# Nanobody substitutions against a DUF3791 domain-containing protein

The site on this DUF3791 domain-containing protein from Bacteroidales mixes aromatic and aliphatic side chains with acids and bases, mostly on helices. A nanobody has to cover the nonpolar surface without leaving nearby charges stripped of water and short of partners. Structures and binding outcomes here come from computational prediction, and none is measured in an assay.

Target sequence: MTREHVEYITAVIGTLSLMLGVSSSCIYNRINAAGIIDGYLVKCYDVLHTFSLEYVAQDIIDIMKRKGLEIC

Starting nanobody: QVQLVESGGGLVQAGGSLRLSCTASGRTSDILHMAWFRQAPGKEREFLATVNWDRGSTYYMDSVKGRFTISRDKGKNTVYLQMDSLKPEDTAVYYCTAIHVGGEIYYYWGQGTQVTVSS

In silico complex, binder last:
């Protein structure tokens, strides 16, 4: 995983924390367990990094809902 | 799987309008959002606009906000990009994309449609 990927993942998680009012560590643990870090943010980085952080954060909320999972 | 087919590209004079369409087929119930990108020769692909499939909420890049409108018709599995006040700088291949959330998450691209804006 490259430095750009780590910085991107951190920015997305920070955006989620602001939007949902929950800790970054809780968000990381839950979305990582759902396969979103590697299976979405890393896998689709070339597309996703061109979106706004808020849009990608909302994507993750929607993905978790479709999987029947709560972020925190 | 999802297949995406764009249409509606062509040649238009500056100040003119075009409407692009992208029709999705296959397992379309798993689509999370659809989006439009473009790529001009020698440039990176540029995100333009996106629409959430279930809620219909939209987001636009500042460069096209007010000129381009994304919309979708769930009954036709189609996303649209209405492009108004076109400029020569809008000349590019326009791509439709979709994020598909089944067991795993995938994104799909269409083949692209050429838009050429002459002065």
């Amino acid at each position: 995983m490259t430095r750009e990927h780590v910085e991107y993942i951190t920015a997305v998680i920070g955006t989620l924390s602001l939007m949902l009012g929950v800790s970054s560590s809780c968000i990381y643990n839950r979305i990582n367990a759902a396969g979103i870090i590697d299976g979405y943010l890393v896998k689709c980085y070339d597309v996703l990094h061109t979106f706004s952080l808020e849009y990608v954060a909302q994507d993750i909320i929607d993905i978790m809902k479709r999987k029947g999972l709560e972020i925190c | 799987q999802v297949q995406l087919v764009e249409s509606g590209g062509g040649l238009v004079q500056a100040g003119g309008s075009l409407r692009l369409s992208c029709t999705a087929s296959g397992r379309t119930s798993d689509i999370l959002h659809m989006a439009w990108f473009r790529q001009a020769p020698g440039k990176e692909r540029e995100f333009l606009a996106t629409v959430n499939w279930d809620r219909g909420s939209t987001y636009y890049m500042d460069s096209v906000k007010g000129r381009f409108t994304i919309s979708r018709d769930k009954g036709k599995n189609t996303v649209y990009l209405q492009m108004d006040s076109l400029k020569p700088e809008d000349t590019a291949v326009y791509y439709c994309t979709a994020i598909h959330v089944g067991g795993e998450i995938y994104y799909y691209w269409g083949q692209g449609t050429q838009v050429t804006v002459s002065s």

Numbering runs sequentially along each chain and follows no antibody scheme. At the start, the nanobody's CDR1 reaches from target F51 and Y55 to R66, CDR2 meets target Y55, D62 and R66, and CDR3 lies along target Y40, K43, C44 and I63. Framework phenylalanines cover target V47, T50 and F51.

Every substitution is in the binder, and each round is built on and compared with the current lead, initially the starting nanobody.

## Round 1: H33->E

H33->E in CDR1 gives a better predicted binder. The histidine rests against target F51 and Y55 and hydrogen-bonds to target D59. The glutamate lies along Y55 and hydrogen-bonds to it, while binder N52 picks up a bond to D59. Placing a carboxylate close to D59 should cost something, so the new hydrogen bonds presumably outweigh the repulsion. This variant becomes the current lead.

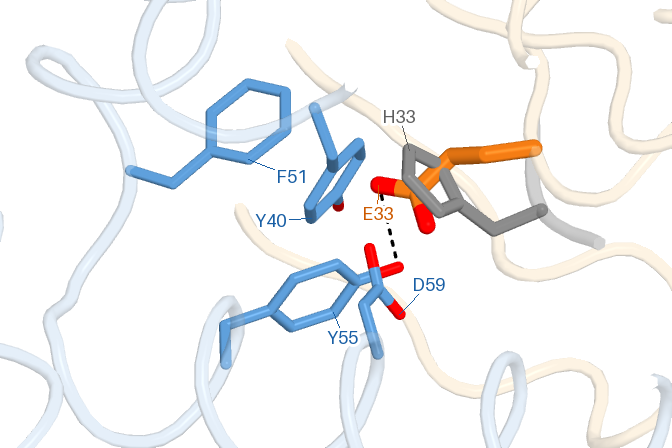
H33->E with target Y40, F51, Y55 and D59, showing the old side chain in gray, the new one in orange and target residues in blue. Throughout, dashed lines are the polar contacts of just the one model drawn; some don't hold up in repeat predictions, and the text doesn't count them.

## Round 2: G103->Y/Y106->D

With G103->Y/Y106->D in CDR3, predicted affinity increases. Binder Y106 only grazes target K43, whereas D106 forms a salt bridge with it. Binder G103 brushes target K67, and Y103 has no persistent contact. The charge pair is the likelier explanation, though this round cannot separate the substitutions. Both are carried forward.

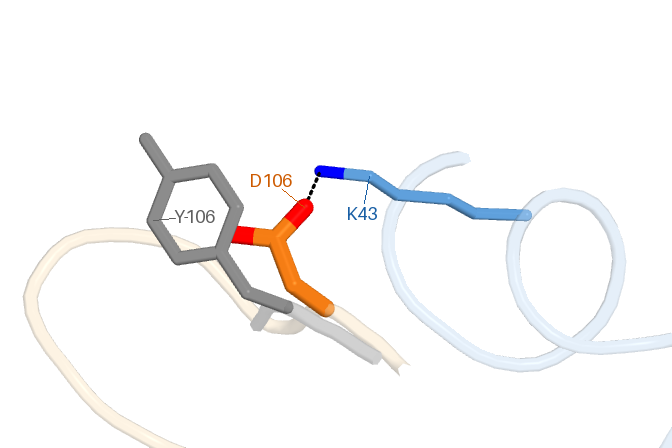
Y106->D beside target K43.

## Round 3: T50->F

T50->F in CDR2 is predicted to diminish binding. The phenylalanine meets target F51 and Y55, as the threonine does, but its neighbors lose contacts: binder L32 with target D59, binder E33 with target Y55, and binder N52 its backbone hydrogen bond to Y55. The ring probably crowds a closely fitted spot. The current lead keeps threonine.

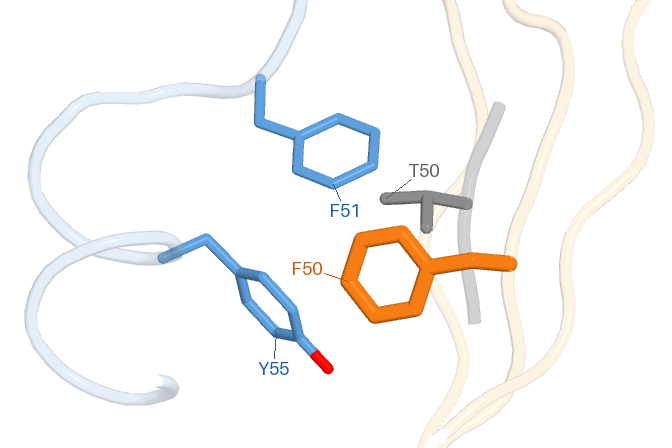
T50->F with target F51 and Y55.

## Round 4: D106->Y

Reverting with D106->Y is expected to hurt. The salt bridge to target K43 gives way to a glancing tyrosine contact. Because binder Y103 stays in place, this comparison isolates the aspartate's contribution and supports pairing the lysine with an acid. D106 stays.

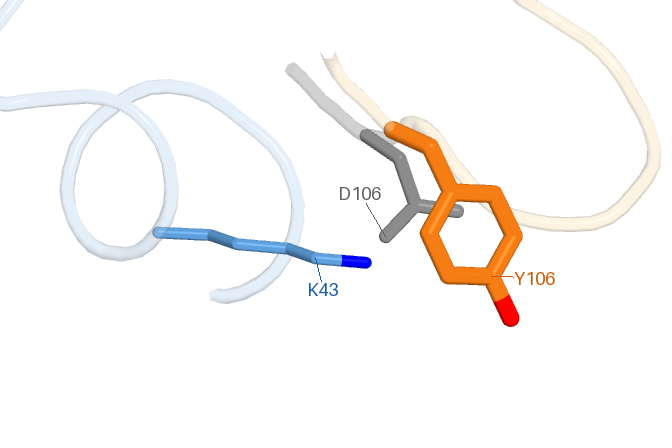
D106->Y beside target K43.

## Round 5: I31->L

Predicted affinity increases with I31->L in CDR1. Both residues hydrogen-bond to target R66 through the backbone, so the contacts do not explain the gain. Moving the side-chain branch away from the backbone might ease the loop's conformation. L31 joins the current lead.

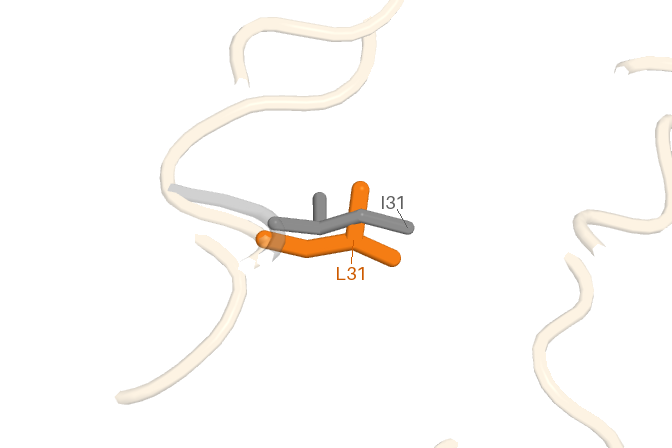
I31->L, with no target residue close enough to be drawn.

## Round 6: N52->Q/Y59->W

The CDR2 pair N52->Q/Y59->W makes a much poorer predicted binder. Binder N52 hydrogen-bonds to target D59 and D62; the longer glutamine loses those bonds and retains only the backbone bond to target Y55. Binder W59 covers target F51, S52 and Y55, as the tyrosine does. Binder E33 shifts from target Y55 and D59 toward F51.

The lost bonds to the acids are a plausible cause, but the indole's bulk could also contribute. Neither substitution is kept.

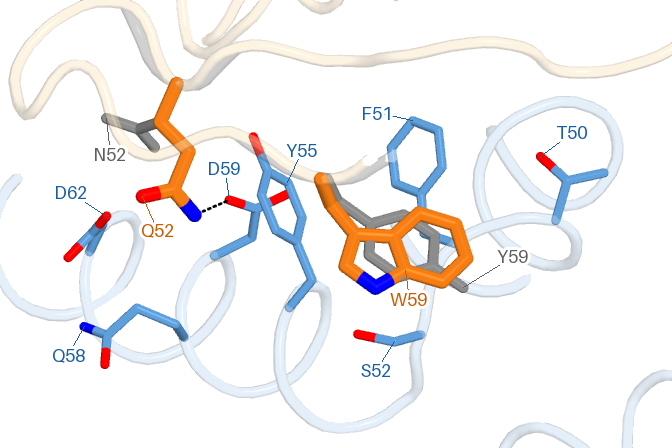
N52->Q/Y59->W with target F51, S52, Y55, D59 and D62.

## Round 7: T50->S

T50->S is predicted to destabilize the complex considerably. Serine hydrogen-bonds to target Y55 but gives up threonine's nonpolar contact with that ring and target F51. Binder Y59 gains a bond to the backbone of target S52, while binder L32 leaves target Y40, binder E33 leaves target D59, and binder N52 again loses its backbone bond to Y55.

Both a larger and a smaller residue disturb the neighbors, suggesting that threonine and its methyl group fit this space closely. T50 remains in the current lead.

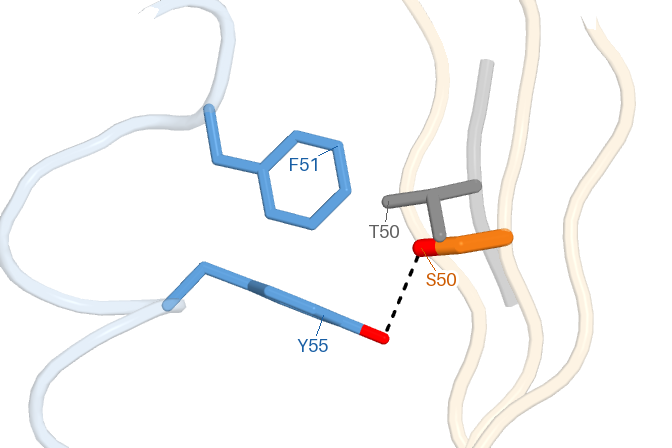
T50->S with target F51 and Y55.

## Round 8: L32->F

L32->F in CDR1 is predicted to boost binding. Leucine touches target Y40, D59 and I63; phenylalanine gives up Y40 and spreads across D59, D62, I63 and R66. Binder V101 gains side-chain contact and a backbone hydrogen bond with target R66, and binder E33 trades contact with target D59 for F51.

The broad ring likely fits better over the isoleucine and the carbon portions of the charged side chains. F32 is carried forward.

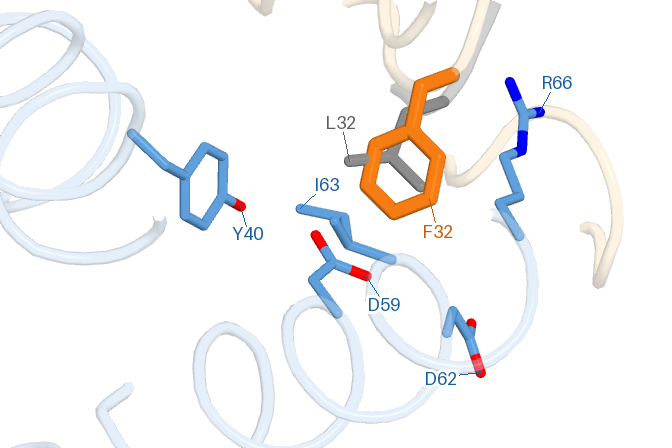
L32->F with target Y40, D59, D62, I63 and R66.

## Round 9: E104->D

E104->D in CDR3 leaves predicted affinity essentially unchanged. Neither acid holds a lasting contact with the target, and shortening the side chain preserves its charge. The current lead retains E104.

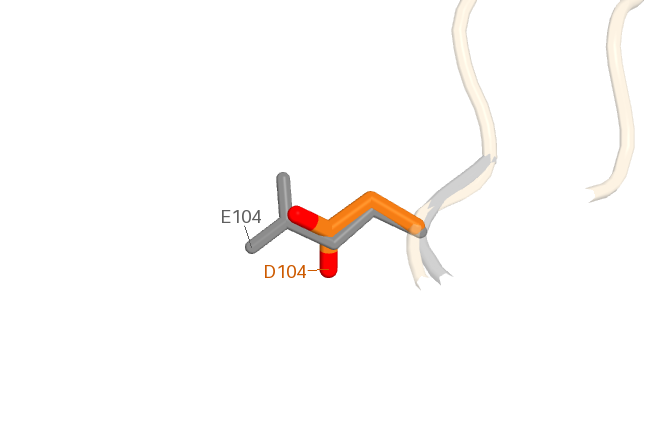
E104->D, with no target residue near enough to appear.

## Round 10: D30->E

With D30->E in CDR1, predicted binding stays about level. Either residue hydrogen-bonds to target R66 through its backbone, which probably makes the extra methylene unimportant. D30 is retained.

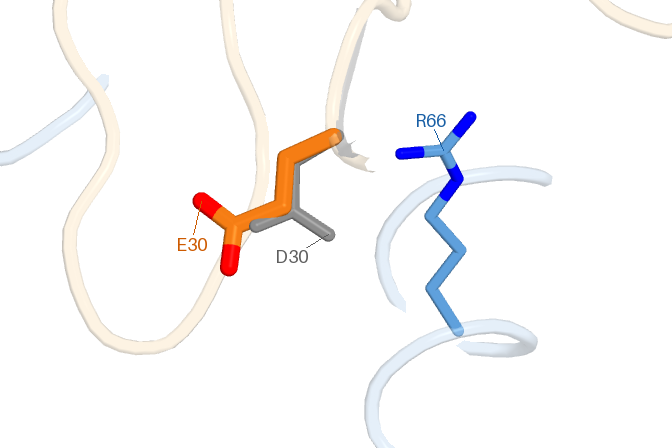
D30->E beside target R66.

## Round 11: Y59->I

Y59->I in CDR2 yields a poorer predicted binder. Tyrosine lies against target F51, S52 and Y55, while isoleucine reaches the aromatics but misses S52. Nonpolar contact with the rings alone appears insufficient here. The substitution is dropped.

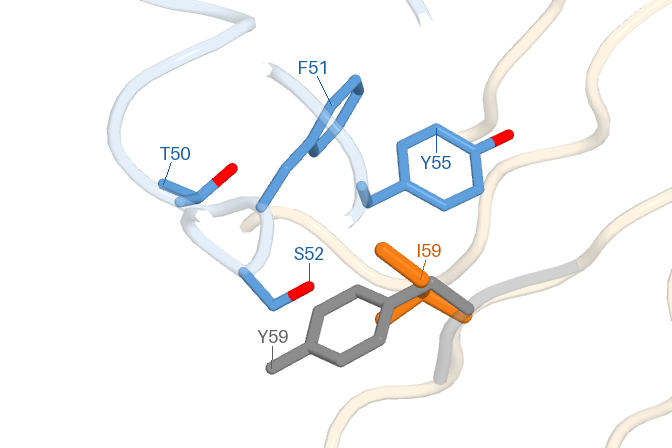
Y59->I with target T50, F51, S52 and Y55.

## Round 12: Y107->F

Predicted affinity decreases with Y107->F in CDR3. Tyrosine spans target K43, C44 and V47, but phenylalanine holds only V47. Binder E33 also loses target F51, and binder V101 loses its backbone bond to target R66. The hydroxyl has no identified hydrogen bond to the target, so it may help by positioning the ring and loop. Y107 stays.

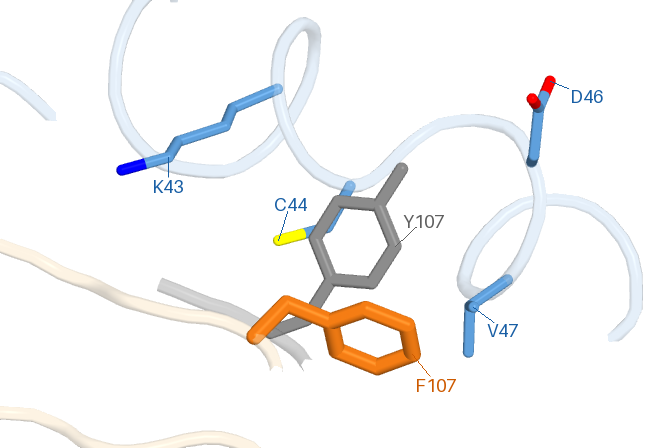
Y107->F with target K43, C44, D46 and V47.

## Round 13: F32->Y

F32->Y is expected to hurt substantially. The added hydroxyl brings a hydrogen bond to target D59, and the ring still touches D59 and I63, but it leaves target D62 and R66. Binder D30 loses its backbone bond to R66, and binder I99 and I105 lose contact with target Y40 and I63, respectively. Binder E104 gains a salt bridge to target K43.

Accommodating the hydroxyl seems to displace both CDR1 and CDR3, at a cost the new polar contacts do not repay. The current lead keeps F32.

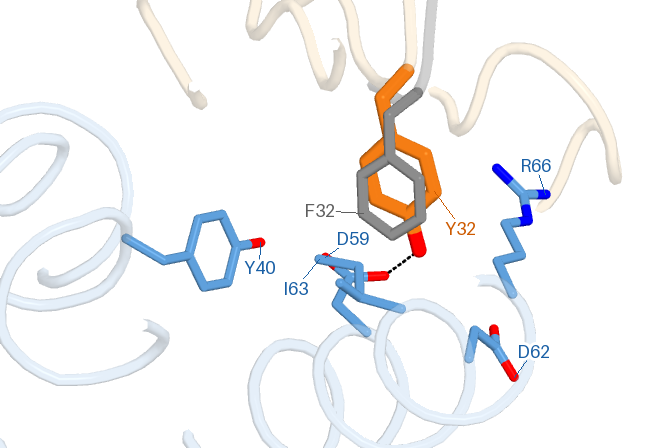
F32->Y with target Y40, D59, D62, I63 and R66.

## Round 14: H100->F

H100->F in CDR3 is predicted to stabilize the complex. Neither ring makes sustained contact with the target, leaving the gain unexplained by the interface. An effect on the loop that carries binder I99 and V101 is one possibility. This variant becomes the current lead.

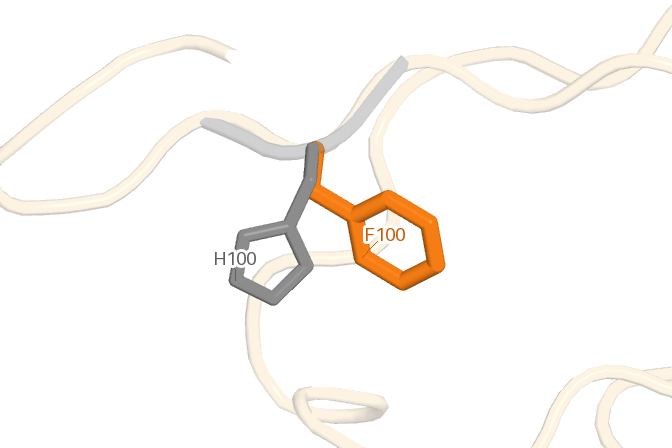
H100->F, with no target residue close enough to be drawn.

## Round 15: V51->I

V51->I in CDR2 makes no appreciable difference to predicted binding. Both side chains merely skim target Y55, so the added carbon apparently finds nothing more to cover. V51 stays.

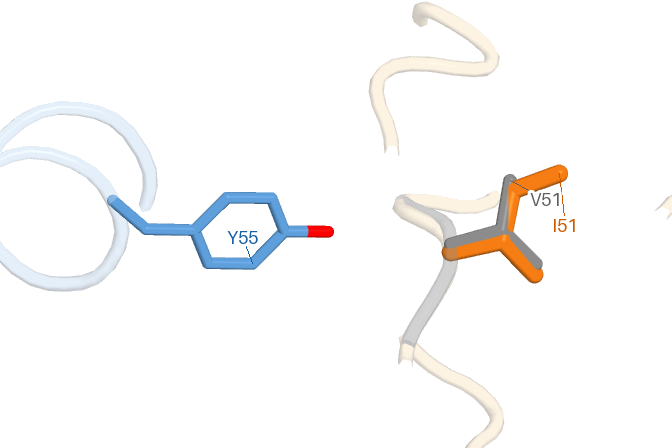
V51->I beside target Y55.

## Round 16: Y59->N

Y59->N gives a comparable predicted binder. Asparagine loses the tyrosine's contact with target F51, stays against target Y55, and hydrogen-bonds to the backbone of target S52. That bond may compensate for the missing ring. Tyrosine and asparagine both engage S52, which could explain why isoleucine fares worse than either. The current lead retains Y59.

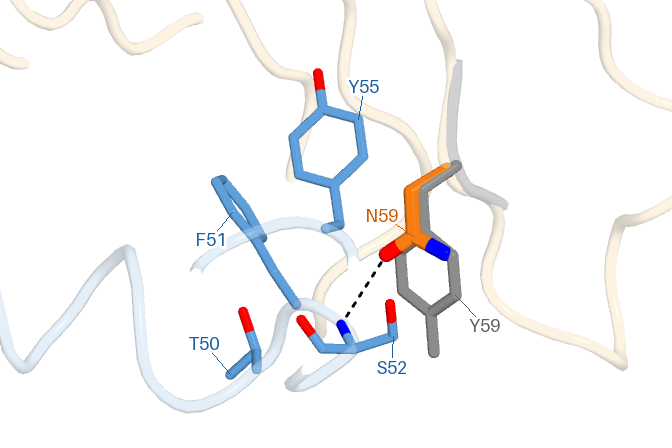
Y59->N with target T50, F51, S52 and Y55.

## Round 17: F32->N/Y107->F

Predicted affinity decreases sharply with F32->N/Y107->F. In CDR1, N32 replaces the ring's broad contact with hydrogen bonds to target Y40, D59 and R66. In CDR3, F107 this time keeps the tyrosine's contacts with target C44 and V47. Binder D30 and L31 lose their backbone bonds to target R66, and binder R55 loses its salt bridge to target D59, although binder I99 and V101 gain contact with target V47 and Y40, respectively.

Y107->F alone is already predicted to hurt, so the loss cannot be assigned wholly to N32. Still, the disruption around CDR1 is consistent with position 32 favoring a nonpolar ring. Neither substitution is kept.

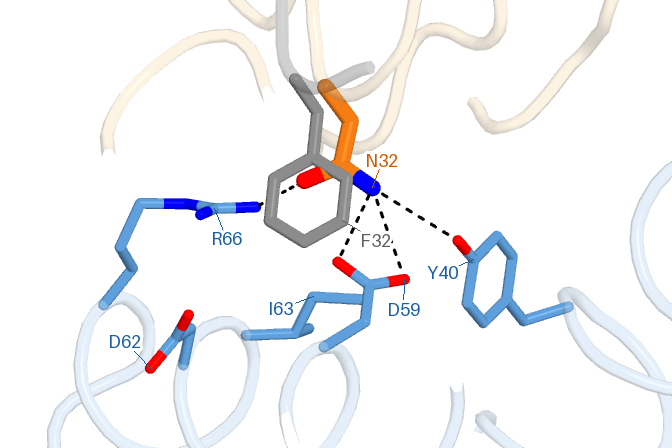
F32->N with target Y40, D59, D62, I63 and R66.

## The final design

The best design overall comes from round 14 and carries I31->L/L32->F/H33->E/H100->F/G103->Y/Y106->D. It is a far better predicted binder than the starting nanobody, and its interface is modelled with confidence.

Final nanobody: QVQLVESGGGLVQAGGSLRLSCTASGRTSDLFEMAWFRQAPGKEREFLATVNWDRGSTYYMDSVKGRFTISRDKGKNTVYLQMDSLKPEDTAVYYCTAIFVGYEIDYYWGQGTQVTVSS

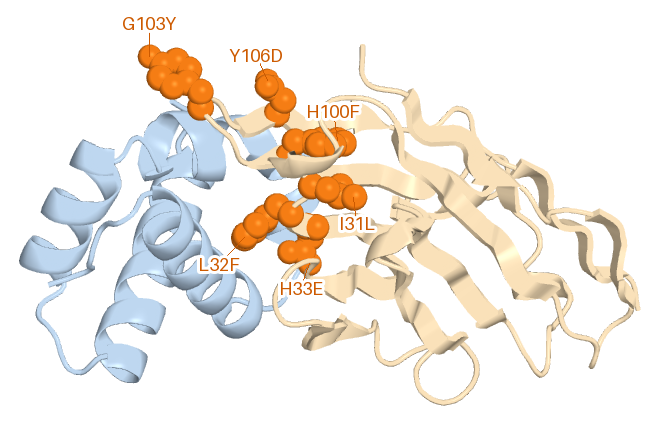
The final complex, with the target in pale blue, the binder in pale orange and the side chains that differ from the start as orange spheres.

## What this target wants from a binder

Over target I63 and R66, the predictions favor phenylalanine at binder position 32, with the backbones of binder residues 30, 31 and 101 hydrogen-bonded to R66. At target F51 and Y55, they favor a compact threonine at binder position 50 and a hydrogen-bonding glutamate at 33. Binder position 59 accepts tyrosine or asparagine, both of which reach target S52.

Target K43 is best met by aspartate at binder position 106, and target C44 and V47 by tyrosine at 107. Binder L31 and F100 are also favored, for reasons the contacts do not reveal.

Other contacts look worth preserving, though no round tests them alone. Binder N52 and R55 engage target D59, R55 also pairs with target D62, and binder D54 pairs with target R66. Binder I99, V101 and I105 cover target Y40 and I63, while framework F37, F47 and W109 cover the patch around target V47 and F51.

The predictions argue against a hydroxyl on the ring at binder position 32, phenylalanine or serine at 50, isoleucine at 59, phenylalanine at 107, and enlarging 52 and 59 together. Conservative swaps at 30, 51 and 104 make little difference. Across these rounds, a new hydrogen bond is not predicted to pay when it comes at the expense of close nonpolar fit and the neighbors' backbone bonds.